The target is an STN domain-containing protein from Chitinophaga.

Target sequence: MKLTALLLLSACMCVSAKTLSQQVTISEKNAPLEKVFREIKRQTGYSFVYTARQLEKAAPVTLTVKNSHIREVLEACFRNQPLIYTLLDDMVIVKEKLPAIPRYDLPATPPPVKVKGKI

Starting minibinder: DPYISEAMVTAAIAGADDEDGLLRMADILIRLAQQPQPNLSAAQRMMLIRRLRRAIKRLNRRLNGLPPDPDDQ

Computed backbone of the complex, before any changes:
């Protein structure tokens, strides 16, 4: 039982030849940003960390790349977006590019409920 | 605060249940990965990065309905 579980885990590690592939081939026209993220994840294994509010601000993506490095693809993806990214290990962390976060716009006391895009 | 402690990471993970918590954890992870932390050994820094990475992925999946990651199941 322990040996069987260890063998399965070892086989996964040993055969994982594309833990993080950095070559991407994508052709999308006016695609939702989330669709492009899914395709990059499928090809490379990178996970995208984002919020619903960020996706609401995203514009459709038109992107044609062939055998391109992941950083080149990400730069092209985010070039026309109000968003930026940070690449850490196997994660792409998405942030807003133009945060107009003046401190005085925050409530003096924290509200019990934050504004959410869902519900 | 210029240095990240284990207590800070633990508190950030324990308090994270919405998009604001997700963003706070992500900020701490970026600071751990990109800025010197002379208060932490290399092993401590790596352990905290792993804890944050796991917590972020779990919460991100829950909040955004992302497909299960086979490696996380």
């Amino acid at each position: 039982m322990k040996l069987t579980a260890l063998l399965l885990l070892s086989a996964c590690m040993c055969v994982s030849a594309k833990t993080l592939s950095q070559q991407v081939t994508i052709s999308e026209k006016n695609a939702p940003l989330e669709k492009v993220f899914r395709e990059i994840k499928r090809q490379t294994g990178y996970s995208f960390v984002y919020t619903a509010r960020q996706l609401e601000k995203a514009a459709p993506v038109t992107l044609t790349v062939k055998n391109s490095h992941i950083r080149e693809v990400l730069e092209a993806c985010f070039r026309n977006q109000p968003l930026i990214y940070t690449l850490l290990d196997d994660m792409v962390i998405v942030k807003e590019k133009l945060p107009a976060i003046p401190r005085y716009d925050l409530p003096a006391t924290p509200p019990p409920v934050k504004v959410k895009g869902k519900i | 605060d210029p240095y990240i402690s284990e207590a800070m990471v633990t508190a950030a993970i324990a308090g994270a249940d919405d998009e604001d918590g997700l963003l706070r954890m992500a900020d701490i992870l970026i600071r751990l990965a990109q800025q010197p932390q002379p208060n932490l050994s290399a092993a401590q820094r790596m352990m905290l990065i792993r804890r944050l990475r796991r917590a972020i992925k779990r919460l991100n999946r829950r909040l955004n309905g992302l497909p299960p990651d086979p490696d996380d199941q």

All structures and binding effects described here were computed, not measured.

## Step 1: E19→T

Binder residue E19, in helix 2, rested against the target's T51 and hydrogen-bonded to the backbone of A52. With E19→T, the modelled interaction got weaker, so the starting design remained the baseline. Threonine still packed on T51 but lost the hydrogen bond, probably because it was too short to reach.

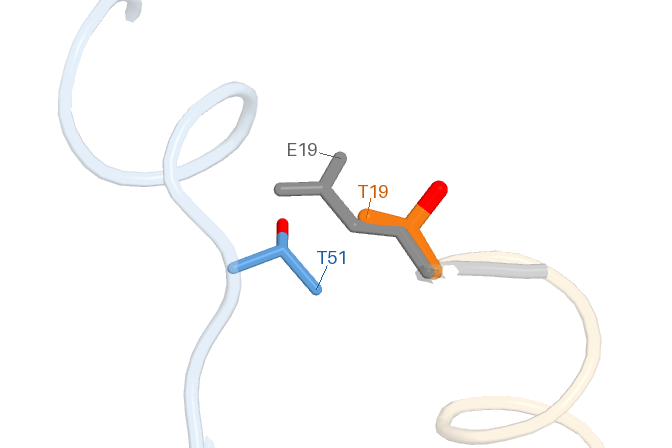
E19→T near T51, with the old side chain in gray, the new one in orange and target residues in blue. Throughout, dashed lines are the polar contacts of just the one model drawn; a bond that most other predictions lack is treated as absent in the text.

## Step 2: E19→W and L29→I

E19→W was paired with L29→I, further along helix 2, where leucine lay against the target's L88. This design was predicted to bind much more weakly and could not be placed reliably on the target. Tryptophan cannot accept a hydrogen bond as glutamate does, and isoleucine branches closer to the backbone than leucine, so either could have contributed.

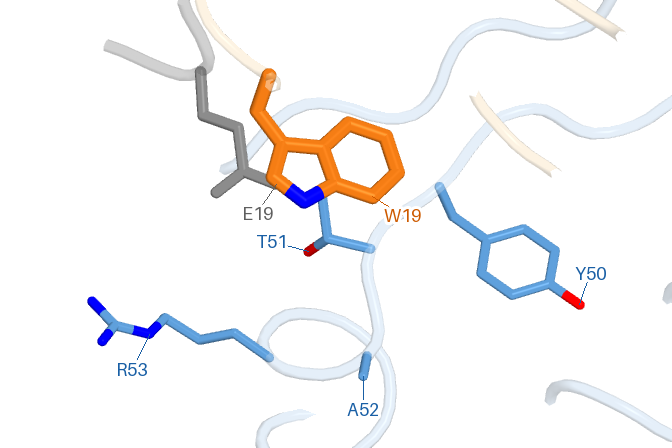
E19→W with target residues Y50, T51, A52 and R53.

## Step 3: D27→H and D69→N

D27, in helix 2, formed a salt bridge with the target's K95, while the loop residue D69 had no lasting contact. Together, D27→H and D69→N weakened the modelled interaction. H27 only grazed K95, N69 made no steady contact, and the binder shifted position. Losing the charge pair was a plausible cause, though it was not tested alone.

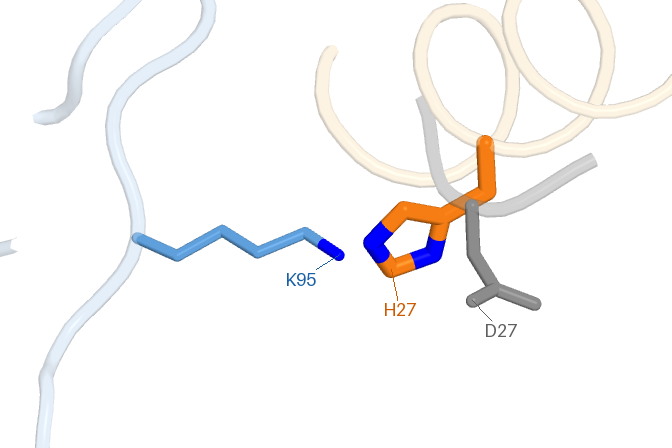
D27→H beside the target's K95.

## Step 4: E19→Y

E19→Y put an aromatic ring in place of the glutamate that met the target's T51 and A52. Predicted binding fell sharply, and no dependable binding position emerged. With only one substitution involved, this suggested that a bulky ring was a poor replacement for a flexible hydrogen-bond acceptor here.

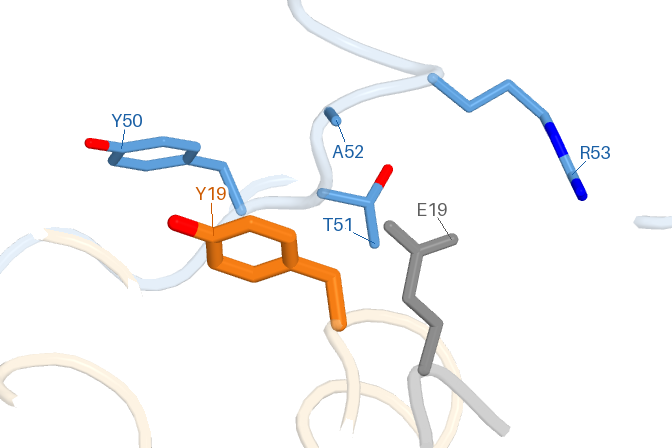
E19→Y with target residues Y50, T51, A52 and R53.

## Step 5: E19→R and L29→V

E19→R reversed the charge beside the target's T51 and A52, and L29→V shortened the side chain touching L88. The modelled interaction became far weaker, leaving the binder's placement uncertain. Arginine donates hydrogen bonds rather than accepting them, and valine has less reach, but their effects could not be separated.

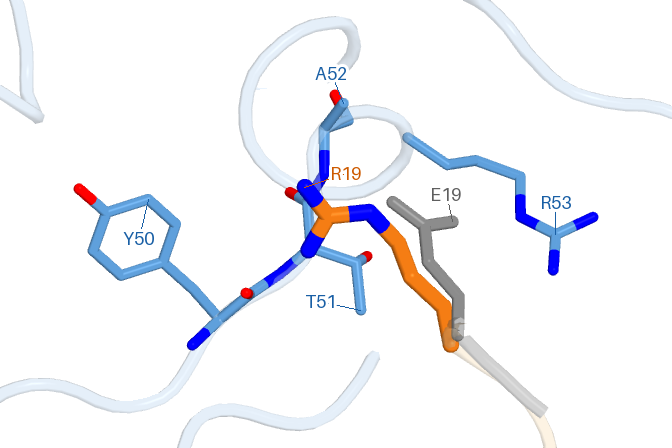
E19→R overlaid on the baseline pose, near the target's Y50, T51, A52 and R53.

## Step 6: D17→R and Q34→R

The binder's D17 sat in a loop without steady target contact, and Q34, in helix 2, just brushed the target's T86. With D17→R and Q34→R, the design was predicted to bind more tightly and became the baseline. R17 still had no lasting contact, and R34 only skimmed T86 and L87. These contacts did not explain the gain.

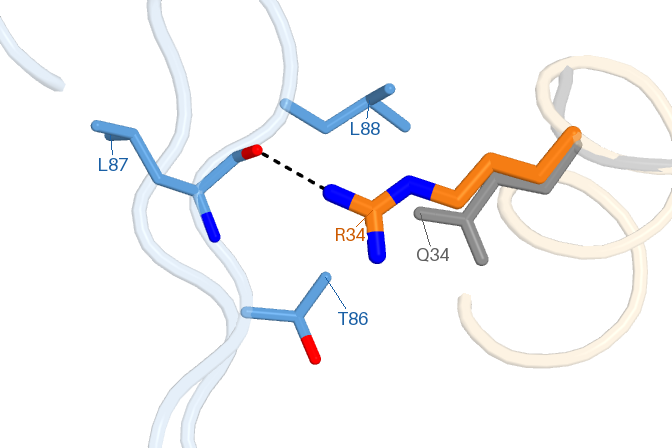
Q34→R near the target's T86, L87 and L88.

## Step 7: I30→M

I30, in helix 2, packed against T86 and I93 on the target's strands. After I30→M, the modelled interaction was much weaker. Methionine kept both partners and also reached K95, so lost contacts were not the explanation. Isoleucine's compact, branched shape may simply have fitted this surface better.

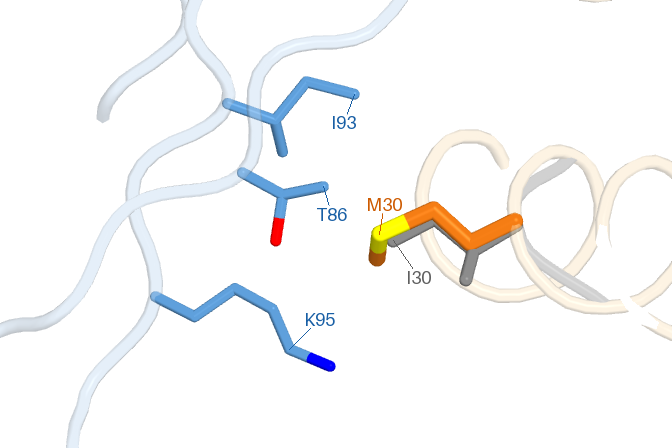
I30→M among the target's T86, I93 and K95.

## Step 8: A26→H

A26→H enlarged a small helix 2 residue that sat against the target's I93. The variant was predicted to bind far more weakly, with no well-defined position on the target. There was probably too little room for a polar ring where alanine's methyl group had been.

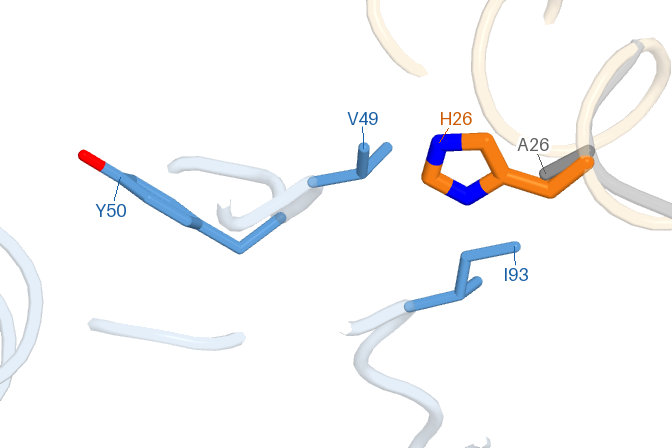
A26→H overlaid on the baseline pose, near the target's V49, Y50 and I93.

## Step 9: N64→Q

In helix 3, the binder's N64 leaned on the target's Y50. N64→Q strengthened the modelled interaction and was carried forward. Glutamine hydrogen-bonded to the backbone of the target's F48. It has the same amide as asparagine on a chain one carbon longer, which likely brought that strand within reach.

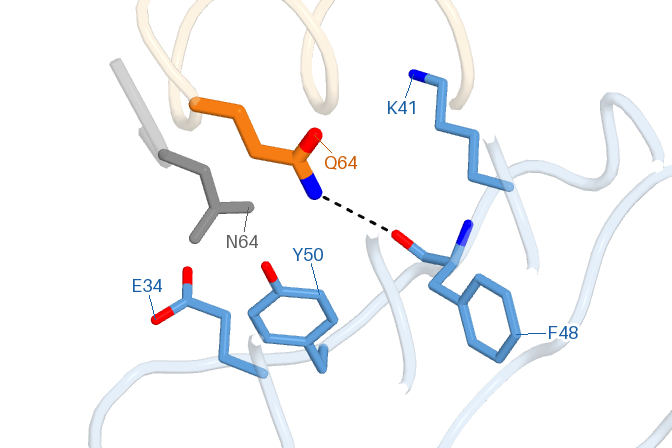
N64→Q with the target's E34, K41, F48 and Y50.

## Step 10: D1→S and R53→H

D1→S changed the binder's first residue, which had no steady target contact. R53→H replaced a helix 3 arginine that formed salt bridges with the target's D89 and D90 and packed on M91. The pair was predicted to bind more tightly, and both joined the baseline.

H53 hydrogen-bonded to both aspartates and packed on D89 and M91, while S1 stayed uninvolved. A hydrogen bond that the binder's R34 had been making to the L87 backbone disappeared. Histidine may have fitted the acidic loop more snugly, though neither substitution was tested alone.

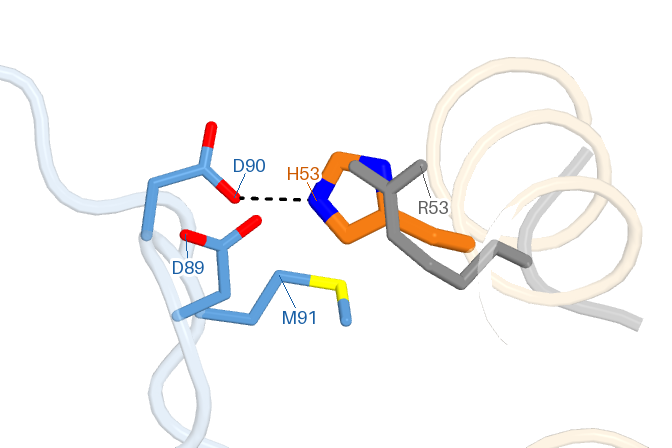
R53→H beside the target's D89, D90 and M91.

## Step 11: A33→K and Q64→N

A33, in helix 2, touched the target's L88, and Q64 now hydrogen-bonded to both Y50 and the F48 backbone. Combining A33→K with Q64→N made the modelled interaction weaker.

K33 kept L88 and added a salt bridge to D89, but N64 hardly reached Y50. The binder also lost H53's hydrogen bond to D89 and I56's packing on V49. The new charge pair apparently could not offset these losses.

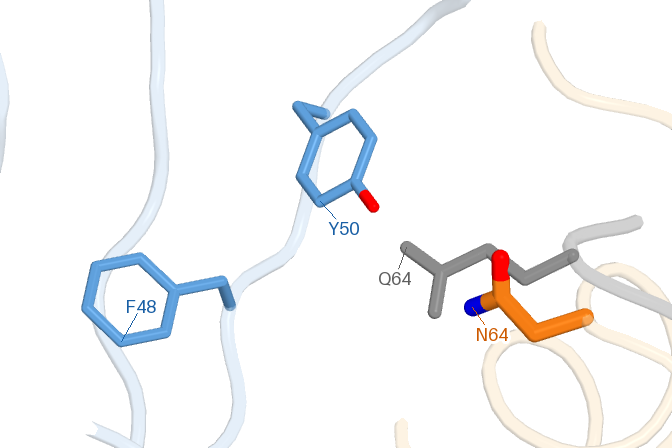
Q64→N near the target's F48 and Y50.

## Step 12: A33→E and Q64→N

Q64→N was tried again, this time with A33→E at the position facing the target's L88. The design was predicted to bind much more weakly than the baseline.

N64 again only grazed Y50, and H53 lost its bond to D89. E33 packed on L88 but put a negative charge close to D89. Since only position 33 differed from step 11, repulsion was a likely reason for the larger drop.

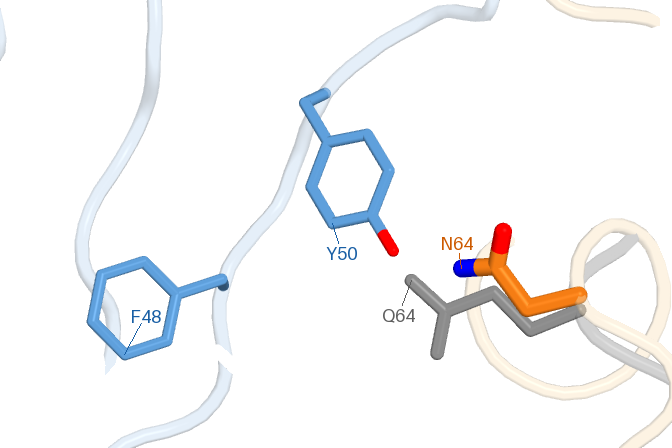
Q64→N with target residues F48 and Y50.

## Step 13: E19→L and A33→F

E19→L made the contact with the target's T51 and A52 nonpolar, while A33→F placed a large ring by L88. The modelled interaction weakened greatly, and no convincing bound arrangement was found. Leucine's side chain cannot hydrogen-bond to A52, and phenylalanine may have crowded L88. Either could have been responsible.

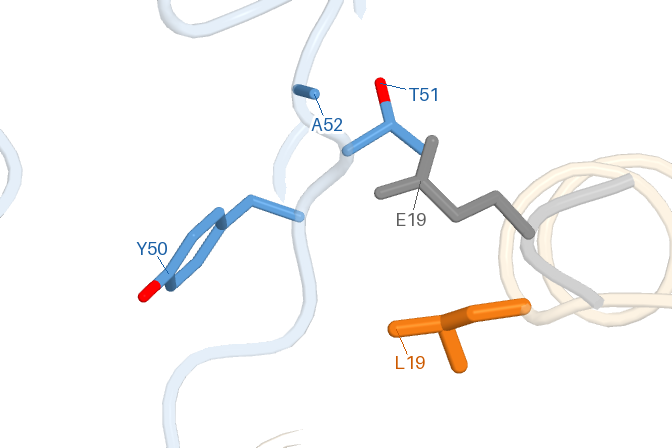
E19→L overlaid on the baseline pose, near the target's Y50, T51 and A52.

## Step 14: N60→D

N60, in helix 3, hydrogen-bonded to the target's F48 backbone and packed on V49. N60→D, a swap of nearly identical shapes, was predicted to bind far more weakly.

The aspartate scarcely touched F48, and the binder's Q64 lost its bond to that backbone too. An unfavorable approach between binder R61 and target K41 also vanished. Aspartate lacks asparagine's NH₂ group, so the strand edge probably needed a hydrogen-bond donor.

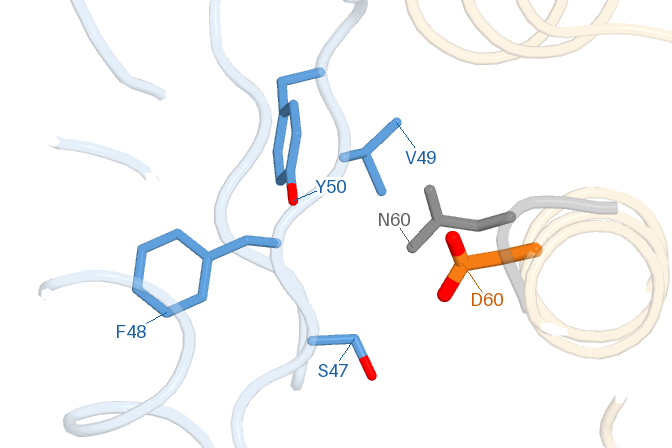
N60→D alongside the target's S47, F48, V49 and Y50.

## Step 15: D27→Q and I30→Y

By now the binder's D27 only brushed the target's K95, while I30 still packed on T86 and I93. D27→Q with I30→Y left the modelled interaction much weaker.

Q27 made no steady contact, and Y30 lay on T86 and L88, giving up I93. The binder's R34 regained its bond to the L87 backbone. A poor fit at position 30 would agree with step 7, although D27→Q may have contributed.

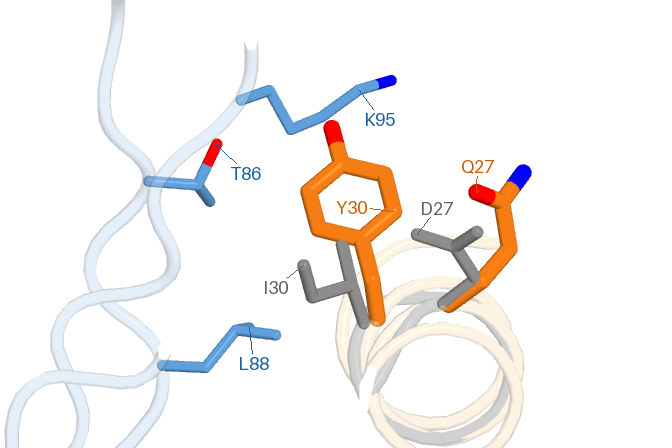
I30→Y and D27→Q with the target's T86, L88 and K95.

## Step 16: H53→K and Q64→H

H53→K changed the binder residue bonded to the target's D89 and D90, and Q64→H the one bonded to F48 and Y50. Predicted binding was about the same, and the baseline was kept.

K53 formed a salt bridge with D89 and packed on M91. H64 lay against Y50 and hydrogen-bonded to its backbone, and binder R61 no longer sat close to target K41. Both positions seemed to accept other polar partners, though a gain at one could have hidden a loss at the other.

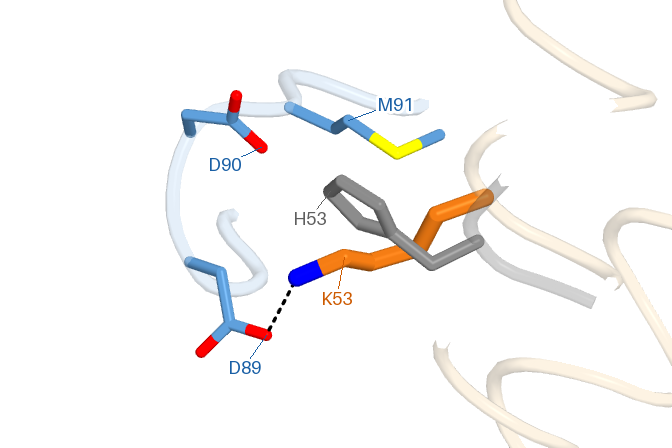
H53→K beside the target's D89, D90 and M91.

## Step 17: L29→A and I30→A

L29→A and I30→A trimmed the helix 2 side chains covering the target's L88, T86 and I93. A much weaker modelled interaction followed.

Both alanines merely grazed L88. The binder also lost A33's packing on L88, H53's bond to D89 and Q64's bond to F48. This hydrophobic pair probably helped hold both helices in place.

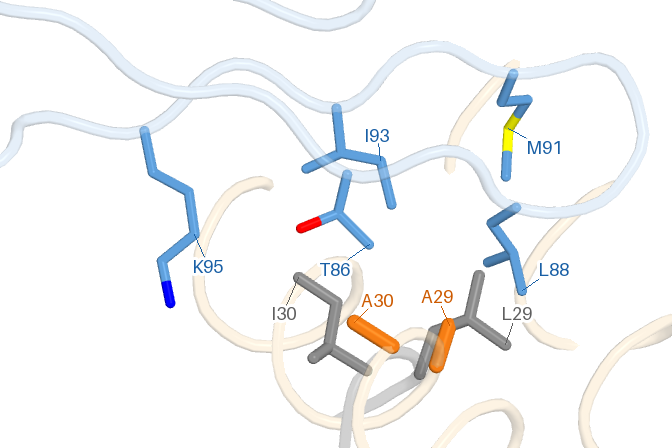
L29→A and I30→A with the target's T86, L88, M91, I93 and K95.

## Step 18: K57→E and Q64→E

K57, in helix 3, packed on the target's S47 and M91 and formed a salt bridge with D90, while Q64 bonded to F48 and Y50. With K57→E and Q64→E, the design was predicted to bind much more weakly.

The binder shifted, and E57 faced the like-charged D90. E64 traded its hydrogen bonds for a salt bridge with the target's K41, which binder R61 no longer approached. Repulsion and lost hydrogen bonds likely outweighed those benefits.

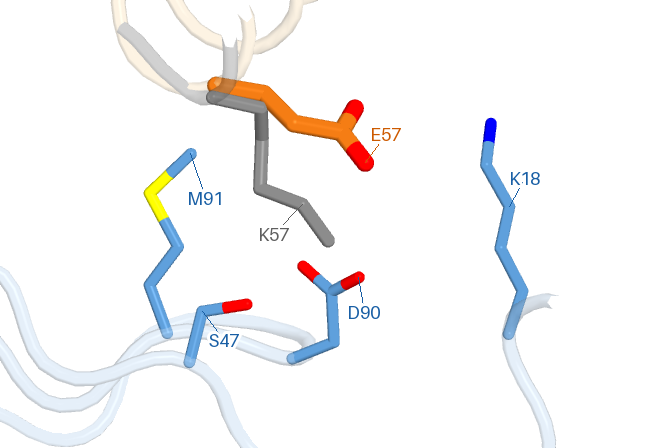
K57→E near the target's K18, S47, D90 and M91.

## What the predictions favor

The best design was the baseline from step 10, carrying D1→S, D17→R, Q34→R, R53→H and N64→Q. It was predicted to bind much more tightly than the starting design, with a confidently modelled interface.

Final sequence: SPYISEAMVTAAIAGARDEDGLLRMADILIRLARQPQPNLSAAQRMMLIRRLHRAIKRLNRRLQGLPPDPDDQ

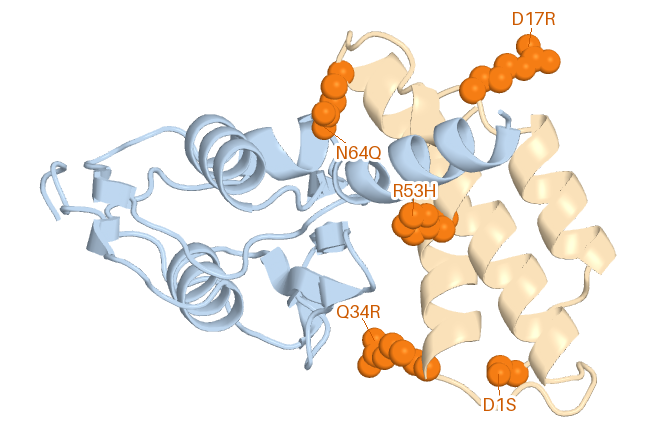
The final complex, with the target in pale blue, the binder in pale orange and the changed side chains as orange spheres.

The predictions favored a close hydrophobic fit along helix 2: small A26 against the target's I93, L29 against L88, and branched I30 against T86 and I93. Binder residues L22 and I56 packed on V49, and L23 on T51, though none was varied.

Around that core, they favored glutamate at binder position 19 for the target's A52 backbone, and the amides N60 and Q64 for the F48 backbone. The target's acidic D89 and D90 suited hydrogen-bond donors or positive charges, such as the binder's H53 and K57.

The changes to avoid, going by these predictions, were replacing E19, enlarging A26, reshaping I30, trimming L29 and I30 together, and placing negative charge by the acidic loop or at position 60.